The target is single-stranded DNA-binding protein from Acidocella.

Target sequence: MADINQVELMGRLGSDAEIRTTQSGRDVASFSIATDTGWYDKDKGEWRKNLHWHKIVTFQPGLIGVLRDKGKKGVRVIVNGELSYRAWRKDGETTDRSEAEIIVGNDGGINFIDRDRAEPA

Starting nanobody, numbered sequentially rather than by an antibody scheme: QVQLVESGGGPVEAGGSLRLSCAASGRLFSDDFMAWFRQAPGKEREFLSVLPLSESKASIADSVKGRFTMSRDPAKITVYLQMNGLKPEDTAVYYCAAGWWPDDEDYVKPSDVDDWGQGTQVTVSS

Structure prediction before any mutation:
Amino acid sequence: MADINQVELMGRLGSDAEIRTTQSGRDVASFSIATDTGWYDKDKGEWRKNLHWHKIVTFQPGLIGVLRDKGKKGVRVIVNGELSYRAWRKDGETTDRSEAEIIVGNDGGINFIDRDRAEPA
Amino acid sequence: QVQLVESGGGPVEAGGSLRLSCAASGRLFSDDFMAWFRQAPGKEREFLSVLPLSESKASIADSVKGRFTMSRDPAKITVYLQMNGLKPEDTAVYYCAAGWWPDDEDYVKPSDVDDWGQGTQVTVSS
């Protein structure tokens, strides 16, 4: 039995998805989504944003194809993937830095939320 | 892609009023914004007002606060700019805008705009 590593996010793309080709010739797509899980601050009598940015990465050719077409700034998506930490090193430093990414593989997905012209009543 | 069509512009005498309308068609989320900008000849587009579609109260630029108000028809995606006390320096092409940005405040930069209308001319004579 495998352990569980599952992340589900719903948010909007901050910019168009970026598609690159790796050294081995595999394509990879990446984008960031913003999530806002704000709350009401009773002490100040105001709504407070709780904004976070999340980096999404996929090597799945089918998803890359969809992202090339539909992965535009402001699109709302539901992402199901796996939390991963990528190590990297800033020039001149001897210790690695770590950044979280959400990897969308075969067991996950990216679902695009379409909408009509929506005006809340 | 959202299509935006402005109307209500035209000539007006100083001290007069105009009400601009912008009808939107296409796909929008409730947390998209609509906004008004203007551009005088030889100048950059100037922010006037913004209204997130989930809210009922617009933010208005200080330069026109007290004279301009922005509102929305709650039944459809149409926004208005009521312009009172018009002055010759208000002469410009007025643009409707739509877009989204997660760090929105009471101001929108032109680079935050995803879709622009074609503009409507307002000319204020002395």

All structures and binding outcomes described here are computed predictions, not measurements.

What does Asp32Gln do in the binder's CDR1? The starting design, our first template, has no reliable placement on the target, so Asp32 has no assignable contacts.

Result: Predicted affinity is lower, and the template stays. The mutant also lacks a reliable placement, so contacts cannot explain the loss.

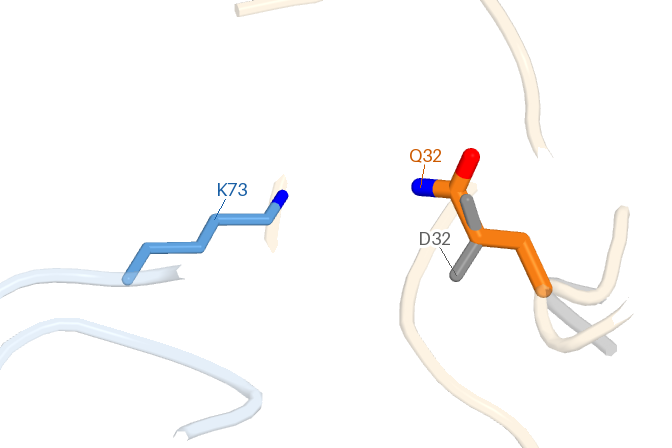
Asp32Gln near target Lys73, with the old binder overlaid on the new pose, the old side chain gray, the new one orange and target residues blue. Each close-up shows one of several predicted models, with close polar atoms joined by dashes; only those that persist from model to model count as bonds in the text.

What about Asp103Phe, which puts an aromatic ring in CDR3 where an acid has no known partner?

Result: Predicted affinity is about the same, and Asp103 stays. Phe103 rests against target Trp53, but the contact brings no clear gain.

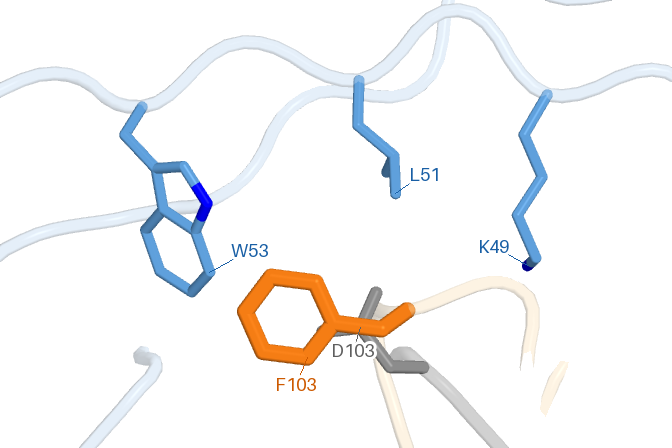
Asp103Phe with target Lys49, Leu51 and Trp53.

How do Phe29Asp in CDR1 and Trp100Asp in CDR3 fare together? Neither aromatic residue has defined contacts in the template.

Result: The mutant is a poorer predicted binder and is dropped. Its placement is uncertain too, and neither mutation can be blamed alone.

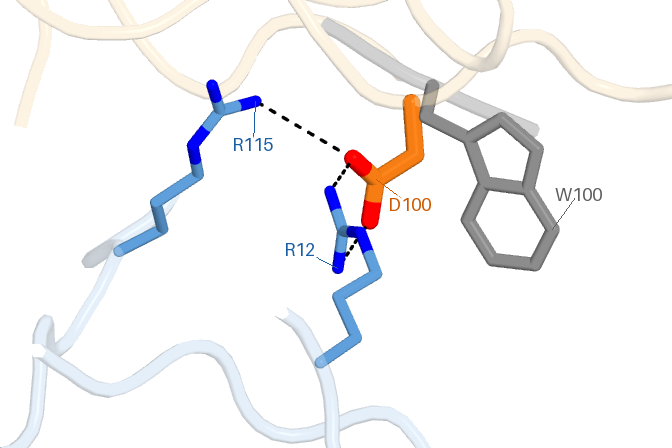
Trp100Asp with target Arg12 and Arg115, the old binder overlaid on the new pose.

What happens when Ser56Lys adds a positive charge to CDR2? The serine's partners are likewise unknown.

Result: Predicted affinity falls, so Ser56 stays. No dependable interface emerges to suggest why.

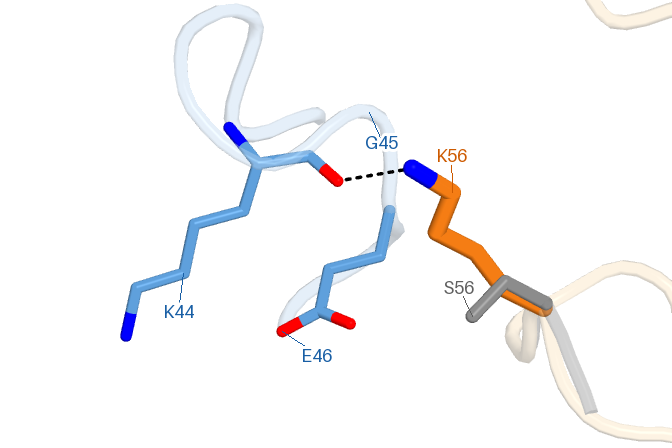
Ser56Lys with target Lys44, Gly45 and Glu46, the old binder overlaid on the new pose.

What follows from Ser54Gln, which lengthens another CDR2 side chain without established contacts?

Result: This is a better predicted binder and becomes the template. Gln54 lies against target Trp47, probably because its longer side chain reaches a ring that serine cannot.

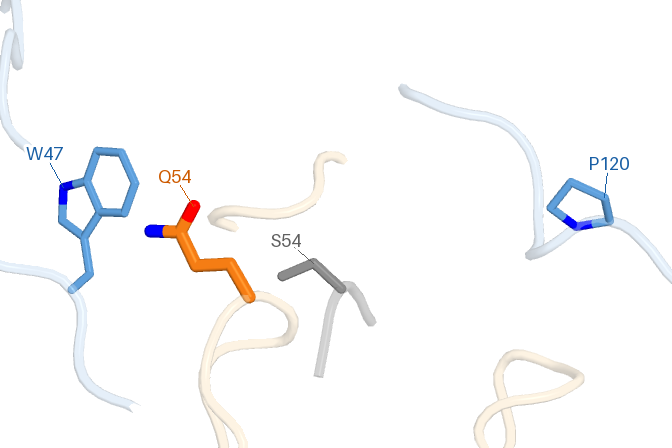
Ser54Gln with target Trp47 and Pro120.

What does Gln54Gly do, removing the side chain that meets target Trp47?

Result: Predicted affinity is far lower, and Gln54 is retained. The binder no longer has a trustworthy placement. Both serine and glycine appear too short to supply the contact, and glycine may also loosen the loop.

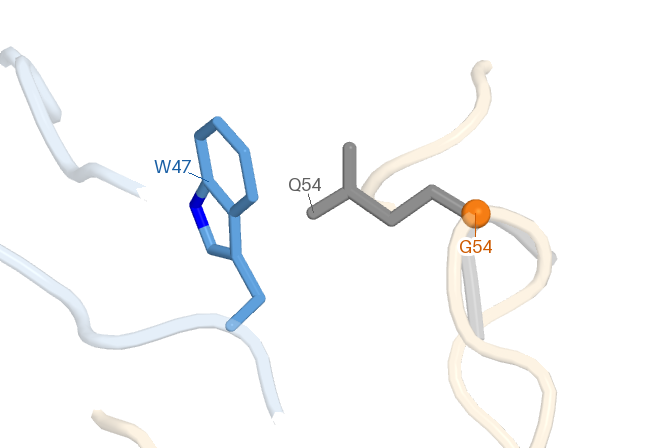
Gln54Gly with target Trp47.

How does Gly26Asn affect CDR1, where the glycine makes no consistent target contact?

Result: Predicted affinity is higher, making this the template. Asn26 contacts target Arg115 and hydrogen-bonds to the backbone of target Asp116. Binder Ser25 and Arg27 form backbone-to-backbone hydrogen bonds with target Ala118 and Asp116, respectively, while binder Val2 replaces Arg27 against target Arg115. Asparagine seems to align this stretch of the binder along the target's C-terminal loop.

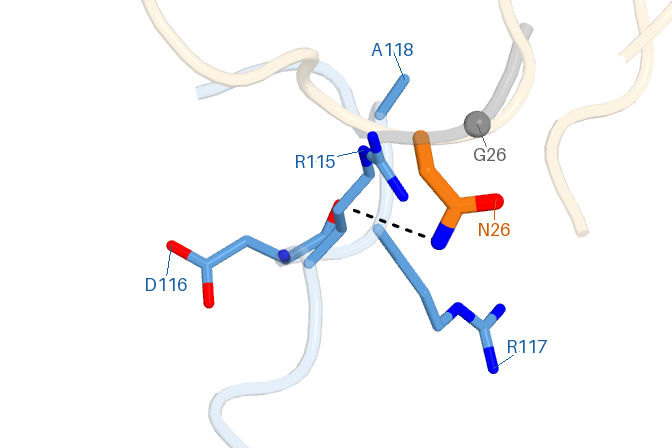
Gly26Asn with target Arg115, Asp116, Arg117 and Ala118.

What comes of pairing Phe29Trp with Asp114Thr in the binder? Phe29 sits against target Arg12, Arg76 and Arg115, while Asp114 in CDR3 forms a salt bridge with target Lys73.

Result: The pair gives a better predicted binder, and both mutations carry forward. Trp29 keeps the three arginines and adds target Ile113. Thr114 only grazes target Lys73, whose salt bridge passes to binder Asp112. The backbone of binder Trp100 loses its hydrogen bond to that lysine, and that of binder Arg27 gains one to target Arg115. A broad indole suits flat, positively charged arginine groups and may help, though this mutant cannot separate the two mutations.

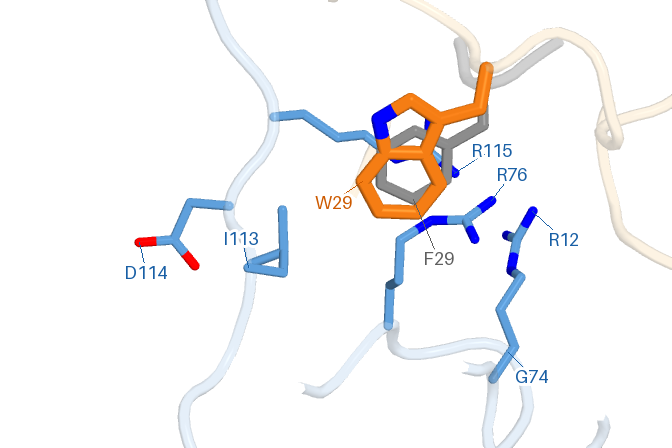
Phe29Trp with target Arg12, Arg76, Ile113 and Arg115.

What does the reversal Asn26Gly do in this template, where Asn26 leans on target Arg115?

Result: Predicted affinity drops, so Asn26 stays. Gly26 has no stable contact, binder Val2 leaves target Arg115, and the backbone pairing with target Asp116 and Ala118 disappears. This supports the idea that asparagine organizes its neighbors.

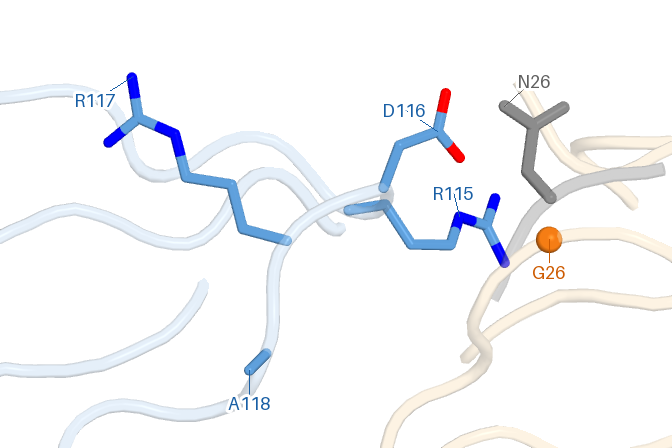
Asn26Gly with target Arg115, Asp116, Arg117 and Ala118.

And if Asn26Gly is combined with Trp29Phe? Both old residues touch target Arg115, and Trp29 also meets target Arg12, Arg76 and Ile113.

Result: The mutant is a far poorer predicted binder and is set aside. It has no reliable placement. Since Asn26Gly alone costs less, tryptophan appears to contribute in its own right, at least when position 26 is glycine.

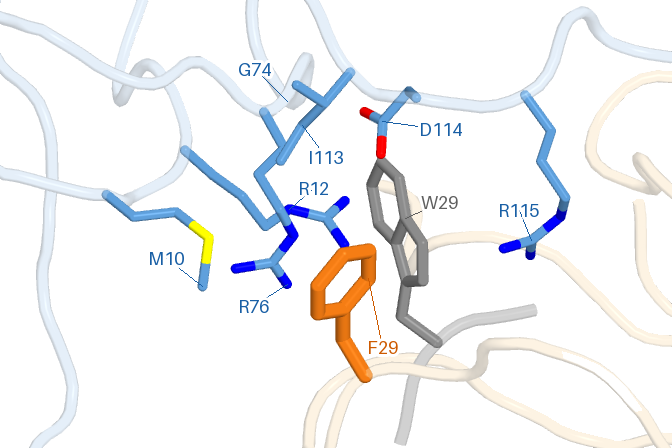
Trp29Phe with target Arg12, Arg76, Ile113 and Arg115.

How does the binder respond to Arg27Tyr with Trp101Ser? Arg27 touches target Asp116 and hydrogen-bonds through its backbone to target Arg115 and Asp116. Trp101, in CDR3, only brushes target Lys49.

Result: Predicted affinity rises, and both mutations enter the template. Tyr27 keeps the backbone bond to target Asp116 and lies along Asp116, Arg117 and Ala118. The Ser101 backbone hydrogen-bonds to target Lys49, although binder Trp100 loses contact with target Leu13 and Gly14. The gain could come from the ring covering more of the target loop, from a smaller residue letting CDR3 settle, or from both.

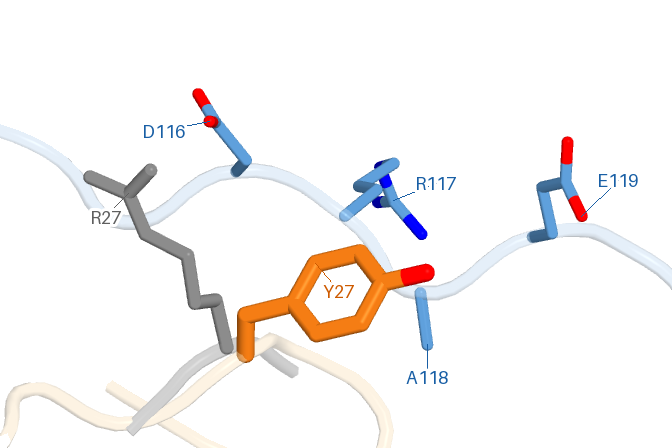
Arg27Tyr with target Asp116, Arg117, Ala118 and Glu119.

What is the effect of Ser101Gly, given that Ser101 bonds to target Lys49 through its backbone?

Result: This is a poorer predicted binder, so Ser101 remains. Gly101 scarcely reaches target Lys49. Farther away, binder Ser25, Asn26 and Trp29 lose their respective contacts with target Ala118, Arg115 and Ile113. Glycine has the same backbone bonding groups, so its flexibility may be what disturbs the fit.

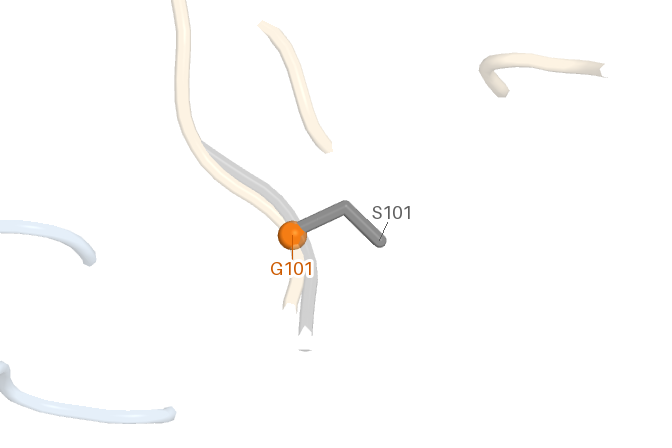
Ser101Gly, with no target residue close enough to draw.

What does Pro110Arg do at a CDR3 position that has no lasting contact with the target?

Result: Predicted affinity is essentially unchanged, and the template keeps Pro110. Arginine finds no steady partner either, which probably explains the indifference.

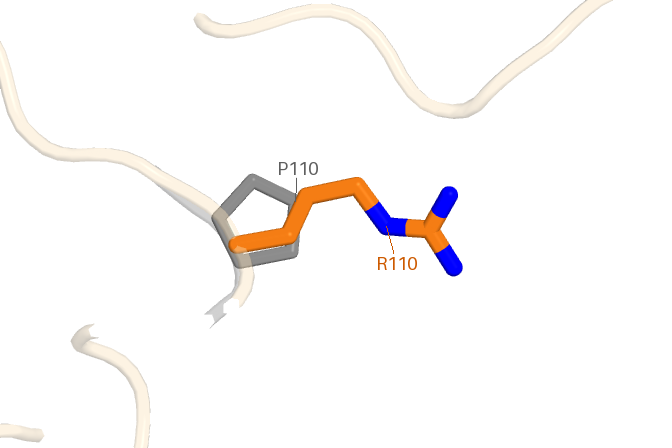
Pro110Arg, with no target residue close enough to draw.

How does Trp29Tyr fare, changing the ring that rests on target Arg12, Arg76, Ile113 and Arg115?

Result: Predicted affinity is much lower, and Trp29 stays. Tyr29 retains the arginines and hydrogen-bonds to the backbones of target Arg76 and Ile113, while binder Glu55 gains a bond to the backbone of target Trp47. However, packing against target Ile113 is lost, binder Ser25 and Tyr27 lose target Ala118, and binder Asn26 loses target Arg115. New hydrogen bonds apparently cannot replace the fit of the larger ring, which phenylalanine also lacks.

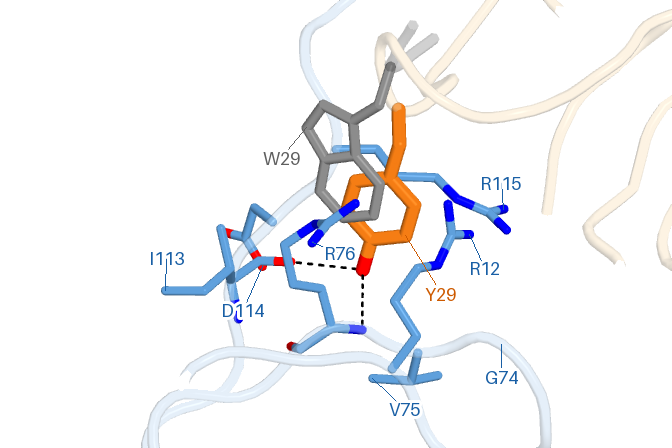
Trp29Tyr with target Arg12, Arg76, Ile113 and Arg115.

What happens with Asp31Glu and Ser111Gly together? Asp31 in CDR1 presses against target Arg12 and forms salt bridges with it and target Arg76. Ser111 in CDR3 has only a glancing contact with target Lys73.

Result: The mutant is a much poorer predicted binder, and neither mutation is kept. Its placement becomes uncertain. Glutamate may be too long for the salt bridges despite having the same charge, or glycine may loosen CDR3; the effects are not separated.

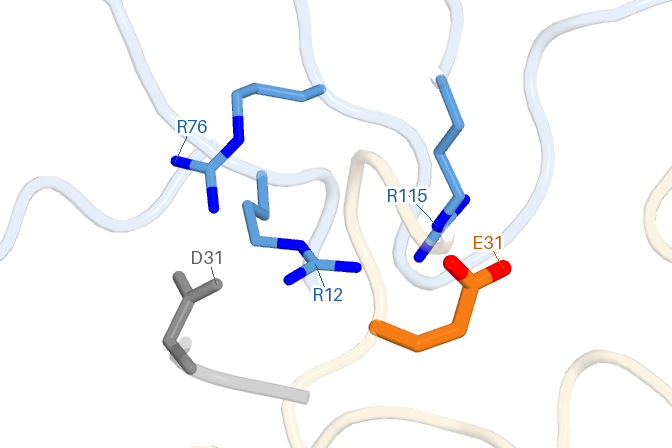
Asp31Glu with target Arg12, Arg76 and Arg115, the mutant overlaid on the template's pose.

The best design overall carries Gly26Asn, Arg27Tyr, Phe29Trp, Ser54Gln, Trp101Ser and Asp114Thr. It is a far better predicted binder than the start, with a confidently modelled interface.

Final sequence: QVQLVESGGGPVEAGGSLRLSCAASNYLWSDDFMAWFRQAPGKEREFLSVLPLQESKASIADSVKGRFTMSRDPAKITVYLQMNGLKPEDTAVYYCAAGWSPDDEDYVKPSDVTDWGQGTQVTVSS

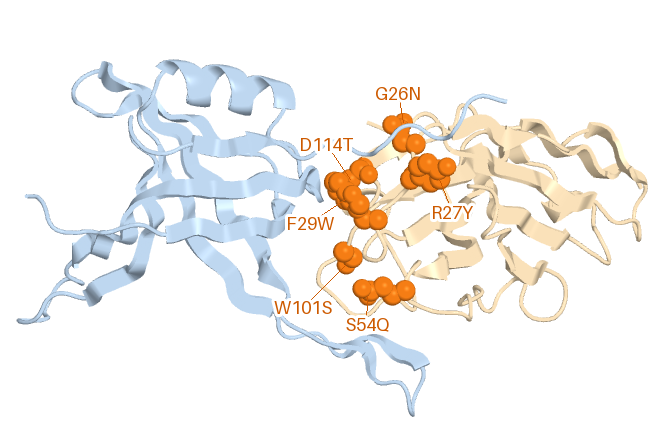
The final complex, with the target pale blue, the binder pale orange and side chains that differ from the start as orange spheres.

Against this target, the predictions favor a CDR1 that meets target Arg12, Arg76 and Arg115 with a large aromatic ring and nearby acids. Binder Trp29 covers all three and reaches target Ile113. Binder Asp31 forms salt bridges with target Arg12 and Arg76, and binder Asp32 with target Arg12 and Arg115. Asparagine at binder position 26 supports backbone pairing with target Asp116 and Ala118, and binder Tyr27 lies along the same loop, though its benefit is never tested alone.

In CDR2, the predictions favor glutamine's reach from position 54 to target Trp47. In CDR3 of the favored design, Trp100 rests on target Arg12, Ala34 and Gly74, the backbone of residues 101 to 103 bonds to target Lys49, Pro102 meets target Trp53, and Asp112 pairs with target Lys73.

The predictions argue against glycine at binder positions 26, 54 and 101, smaller rings at 29, glutamine at 32 and lysine at 56. Even conservative changes near the target's arginines deserve caution, including Asp31Glu, which is tested only alongside another mutation.